# Side-chain swaps in an antibody Fv against TBC1D23

The target was chicken TBC1 domain family member 23 (TBC1D23).

Target sequence: QLPADLRAKVWKIALNVVGKGDSLASWDGCLDLPEQSIIHKDCQELIDRLSVPEDEKSVLLLDIESVITFYCKSRNVKYSSCLGWIHLLRPLVHLRLPRSDLYNCFYAIMNKYIPRDCFLKGRPFHLFRLLLQYHEPELCSFLDTKKMTPDSYALNWLGSLFSYYCSTEVTQAIWDGYLQQA

Starting heavy and light chains, each numbered sequentially: VH: EVQLVQSGAEVKKPGESLKISCKGSGYSFTYYWIGWVRQMPGKGLEWMGMIYPDDFSEHYSPSFQGQVTISADKSITTAYLQWSSLKASDTAMYYCARLDNFEYGWFDPWGQGTLVTVSS VL: DIVMTQTPLSSPVTLGQPASISCRSSQSLVHNEGNTYLSWLQQRPGQPPRLLIYKISNRFSGVPDRFSGSGAGTDFTLKISRVEAEDVGVYYCMQATHGPLTFGGGTKVEIK

All structures and effects on binding were computed rather than measured, so any of them may be mistaken.

## Heavy S57W

Heavy S57, in CDR-H2, was swapped for tryptophan. The serine had no assignable contacts, because the starting design could not be placed reliably on the target. The swap was predicted to be damaging, and the start remained the current lead. The new design's placement was also uncertain, so no contact explained the result.

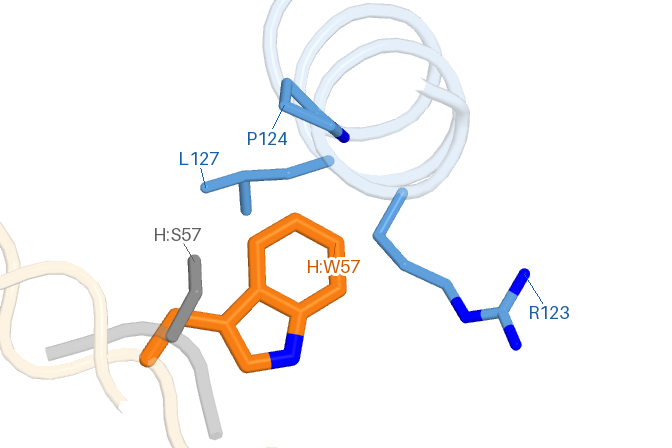
Heavy S57W near target R123, P124 and L127, with the old binder overlaid on the new pose, the old side chain gray, the new one orange and target residues blue. These views use one predicted model apiece and draw its polar contacts as dashes; the text follows the consensus of the predictions, so the two can differ.

## Heavy W33Q+S57Y

This design put tyrosine at heavy position 57 and glutamine in place of heavy W33 in CDR-H1, neither of which had known partners. It was predicted to bind worse than the start and was dropped. No dependable binding mode emerged, and the effects of the two swaps could not be separated.

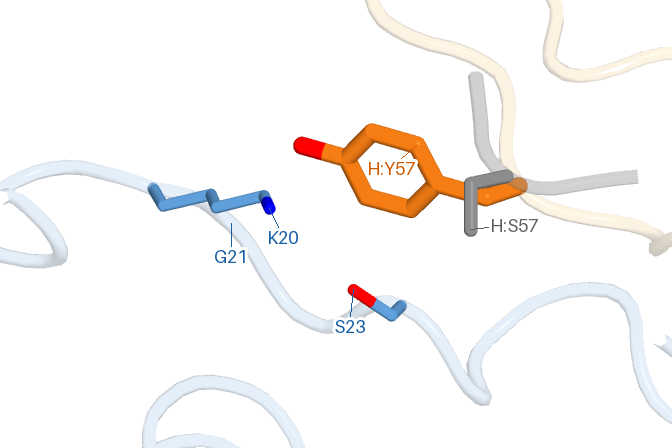
Heavy S57Y near target K20, G21 and S23, with the old binder overlaid on the new pose.

## Heavy S57L

Leucine next replaced heavy S57, whose contacts were still undefined. Predicted binding fell, so the start stayed in the lead. The complex again remained unresolved, although the designs so far suggested that hydrophobic bulk did not suit this position.

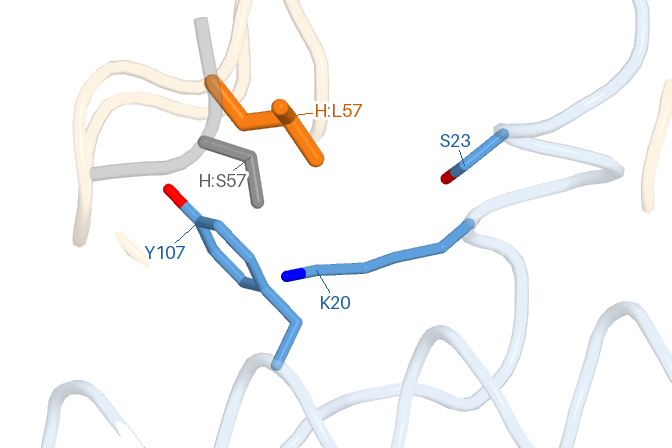
Heavy S57L with target K20, S23 and Y107.

## Heavy F56E+S57D

Two adjacent CDR-H2 residues without established contacts, heavy F56 and S57, became glutamate and aspartate. This design was predicted to bind far better and became the current lead, carrying both swaps forward.

The antibody now had a well-defined position on the target. Heavy D57 formed a salt bridge with target K20 and lay against target K20 and Y107, while heavy E56 only grazed target Y107 and N111. Pairing a carboxylate with the lysine was a plausible source of the gain, and something tryptophan, tyrosine and leucine could not offer. Because the swaps came together, however, neither could take sole credit.

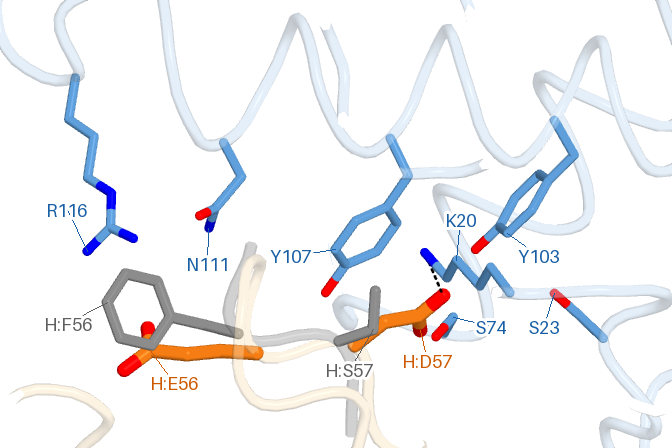
Heavy F56E+S57D with target K20, S23, S74, Y103, Y107, N111 and R116.

## Heavy D54E+E56F

Here heavy D54 was lengthened to glutamate and heavy E56 reverted to phenylalanine. The aspartate had rested against target N16, hydrogen-bonded to it and formed a salt bridge with target K112. Heavy E56 had lightly touched target Y107 and N111.

The pair was predicted to be severely damaging and was discarded. The binder could no longer be placed with confidence. An extra methylene may have misaligned the charge at heavy position 54, or the loop may have needed its acid at position 56; this design could not tell the two apart.

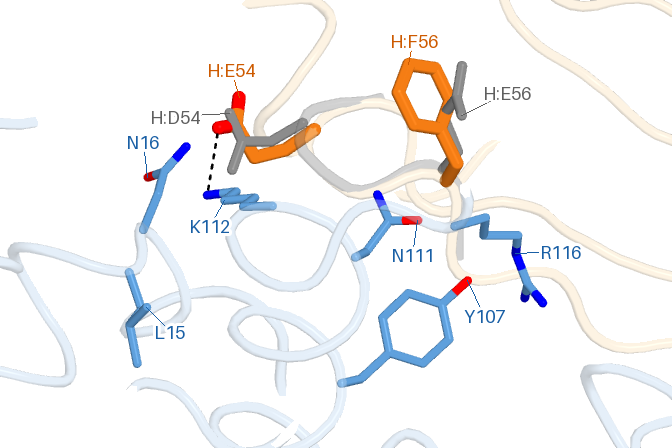
Heavy D54E+E56F with target L15, N16, Y107, N111, K112 and R116.

## Heavy Y31R

In CDR-H1, heavy Y31 had leaned on target N16 and was swapped for arginine. The change was predicted to be tolerated, with no clear gain or loss, so the current lead stood.

The arginine hydrogen-bonded to target N16 and to the backbone of target N16 and V18. Elsewhere, heavy D57 gained a salt bridge with target R75 and a hydrogen bond to target Y103, and the heavy D55 backbone bonded to target Y107. Against this, heavy T30, Y52 and D54 all lost contacts with target N16. The gains and losses probably offset each other.

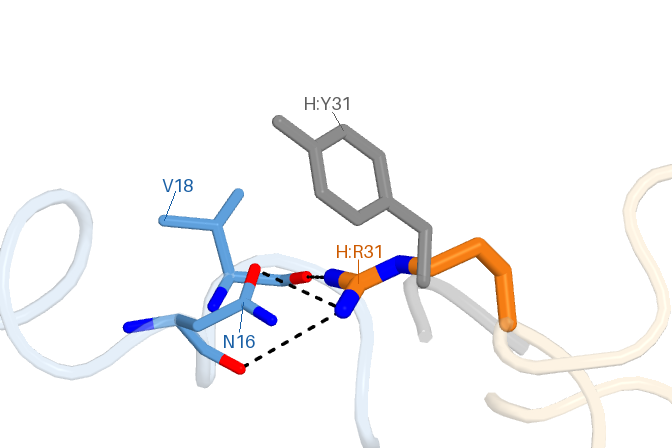
Heavy Y31R with target N16 and V18.

## Heavy D55S

Serine replaced heavy D55 in CDR-H2. The aspartate had formed a salt bridge with target K20, sat against target Y107 and N111, and hydrogen-bonded to the latter through its own backbone. Much worse binding was predicted, and the aspartate was retained.

No reliable complex remained to inspect. Since serine could in principle keep a backbone bond, the likelier loss was the negative charge beside target K20, perhaps along with some packing.

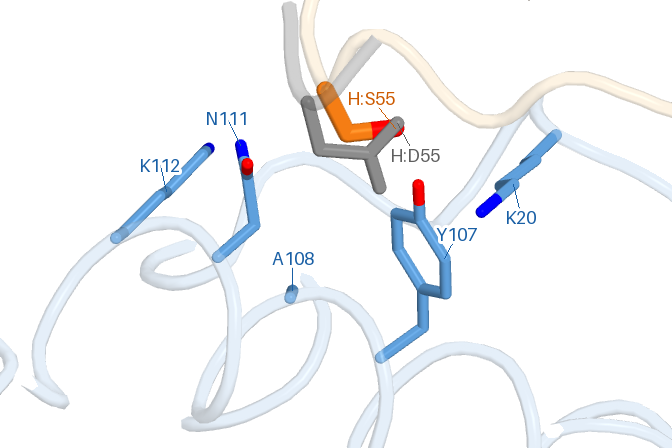
Heavy D55S with target K20, Y107, A108, N111 and K112.

## Heavy Y31S

Heavy Y31, the tyrosine resting on target N16, was this time swapped for serine. This was predicted to be advantageous, and the design became the current lead.

Heavy S31 made a hydrogen bond to target N16. Arginine had bonded there too, but at the expense of its neighbors' contacts. A small polar side chain may have served better because it engaged the asparagine without disturbing the residues around it.

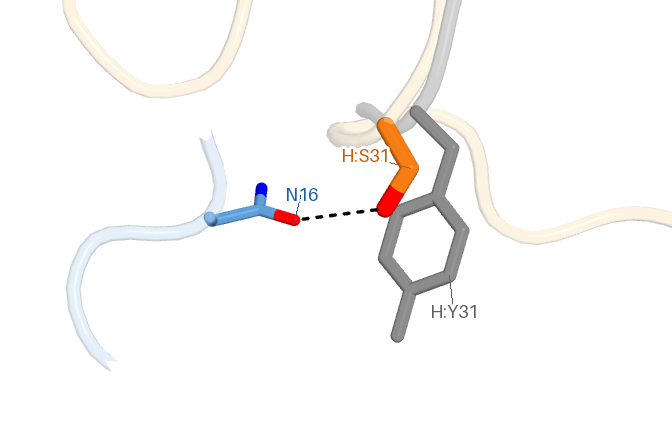
Heavy Y31S with target N16.

## Light T97V

Light T97, in CDR-L3, had only brushed target A25. Swapping it for valine kept the branched shape but exchanged a hydroxyl for a methyl group. The prediction was that this probably weakened binding, and the threonine stayed.

Valine touched target A25 just as faintly. Further away, heavy Y104 gained packing against target G21 and D22 and a hydrogen bond to the latter's backbone. Heavy D54 lost its hydrogen bond to target N16, and light H31 its packing against target D22. These mixed shifts gave no clear explanation.

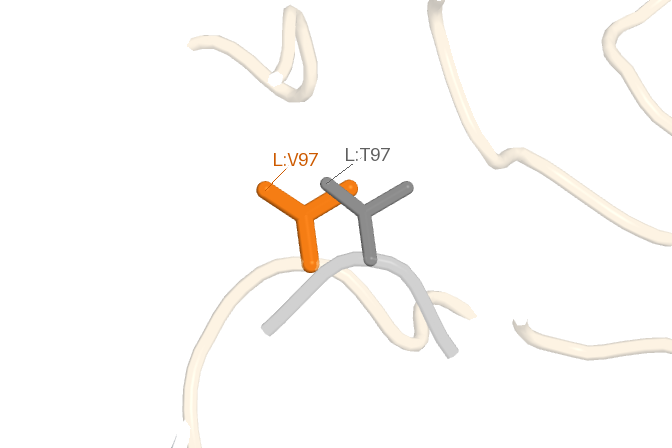
Light T97V, with no target residue near enough to be drawn.

## Heavy H59E

Glutamate was placed at heavy H59 in CDR-H2, where histidine had nestled against target S23 and F70 and hydrogen-bonded to target S26. The design was predicted to bind far worse, leaving the current lead unchanged.

Its position on the target became uncertain. The histidine's partners had all been uncharged, so a carboxylate may have paid the cost of shedding water with no salt bridge in return.

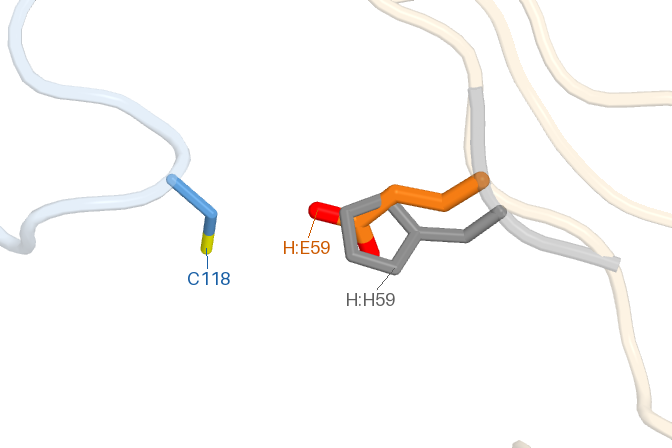
Heavy H59E near target C118, with the old binder overlaid on the new pose.

## Heavy H59Q

The same heavy H59, with its contacts to target S23, S26 and F70, was then swapped for glutamine. Predicted binding improved, making this design the current lead.

Heavy Q59 gave up the histidine's contacts and hydrogen-bonded to the backbone of target S23. Glutamine has nearly the shape of glutamate, but it is neutral and can donate hydrogen bonds, as histidine can. The series suggested that this site preferred an uncharged donor, with the flexible amide perhaps better able to reach the backbone.

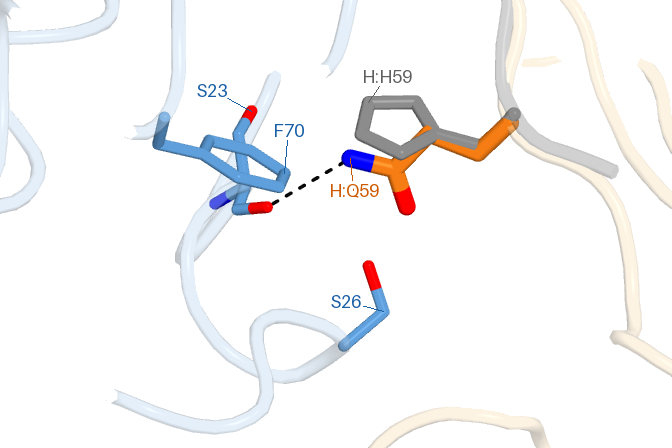
Heavy H59Q with target S23, S26 and F70.

## Light T97I

Isoleucine replaced light T97, which was still in marginal contact with target A25. The swap was predicted to be damaging and was not kept.

The local contact stayed marginal. Heavy F102 shifted from target V18 and G19 to target K20 and G21, heavy W33 gained contact with target S23, and heavy N101 lost its hydrogen bond to the target K20 backbone. Both valine and isoleucine lack threonine's hydroxyl, which may have helped organize the binding loops, but the direct contacts did not show why.

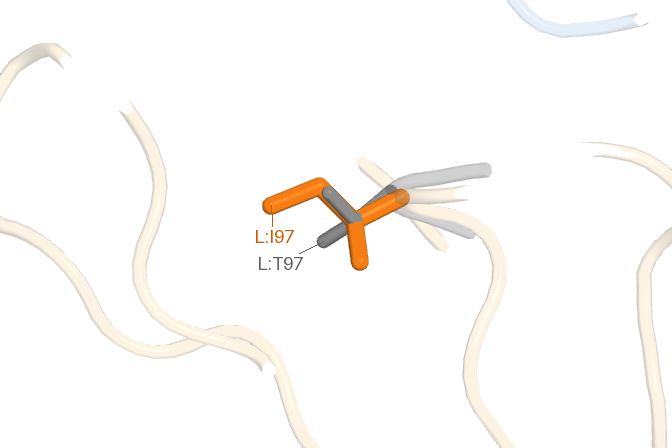
Light T97I, with no target residue within drawing range.

## Heavy W33D+Y52G

Heavy W33 became aspartate and heavy Y52 became glycine. The tryptophan had lain against target K20 and hydrogen-bonded to its backbone. The tyrosine had covered target G19 and K20 and bonded to the target N16 backbone.

A large loss of binding was predicted, so both aromatics were retained. The design had no trustworthy placement. Removing the rings probably stripped away the packing around target K20, which another acid could not replace, though the share due to each swap was unknown.

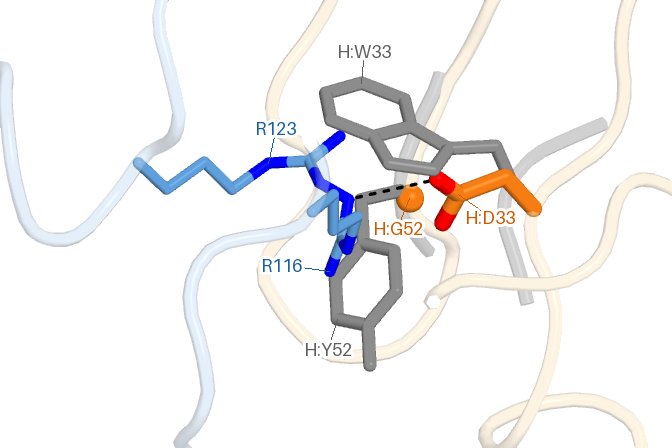
Heavy W33D+Y52G near target R116 and R123, with the old binder overlaid on the new pose.

## Heavy T30S

Heavy T30 in CDR-H1, whose backbone had hydrogen-bonded to target N16, was trimmed to serine. This design was predicted to bind worse and was set aside.

The serine only skimmed target N16. Heavy D55 gained contact with target A108, but heavy Y52 lost its packing against target G19. Hydrogen bonds from heavy N101 to the target K20 backbone and from light H31 to target D22 also disappeared. Threonine's branching may have held the loop in a shape that presented its backbone to the target.

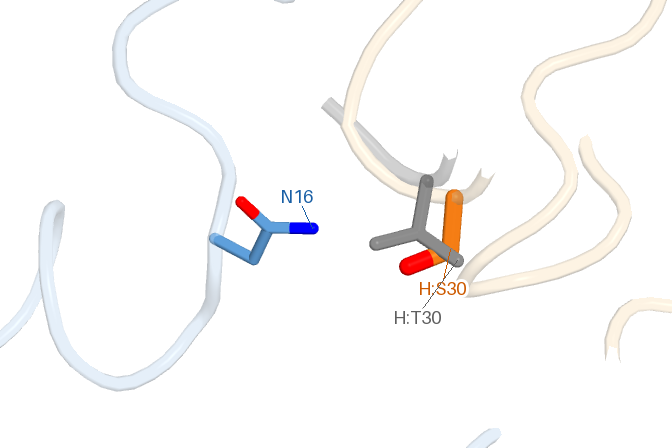
Heavy T30S with target N16.

## Heavy Y31S+F56E+S57D+H59Q

The best design overall carried these four heavy-chain swaps and an unchanged light chain. It had a confidently modelled interface and was predicted to bind far better than the start.

Final sequences: VH: EVQLVQSGAEVKKPGESLKISCKGSGYSFTSYWIGWVRQMPGKGLEWMGMIYPDDEDEQYSPSFQGQVTISADKSITTAYLQWSSLKASDTAMYYCARLDNFEYGWFDPWGQGTLVTVSS VL: DIVMTQTPLSSPVTLGQPASISCRSSQSLVHNEGNTYLSWLQQRPGQPPRLLIYKISNRFSGVPDRFSGSGAGTDFTLKISRVEAEDVGVYYCMQATHGPLTFGGGTKVEIK

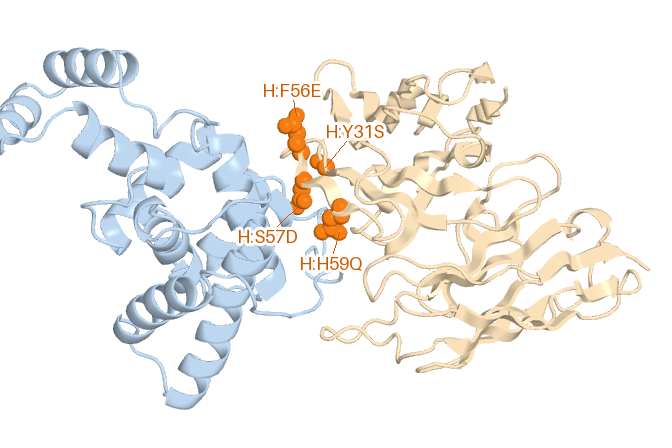
The whole final complex, with the target pale blue, the binder pale orange and the heavy Y31S+F56E+S57D+H59Q side chains as orange spheres.

## What this target wanted from a binder

The predictions favored an acidic CDR-H2 facing the target's lysines: heavy D55 and D57 paired with target K20, and heavy D54 with target K112. Heavy E56 accompanied them, though its own contribution was never isolated. The aromatic heavy W33 and Y52 supplied packing around target K20.

Around that center, the predictions favored neutral hydrogen-bonding residues: threonine at heavy 30 and a small serine at heavy 31 for target N16, and glutamine at heavy 59 for the target S23 backbone. In CDR-H3, heavy N101 bonded to the backbone of target G19 and K20, while heavy F102 covered target V18 and G19. Light H31 and G99 added hydrogen bonds to target D22 and A25, respectively.

The changes predicted to be worth avoiding were hydrophobic bulk at heavy 57, loss of the acid at heavy 55, an acid at heavy 59, and the pairs heavy D54E+E56F and W33D+Y52G. Even modest swaps such as heavy T30S and light T97I carried a predicted cost, so a side chain with little direct contact was not necessarily free to change.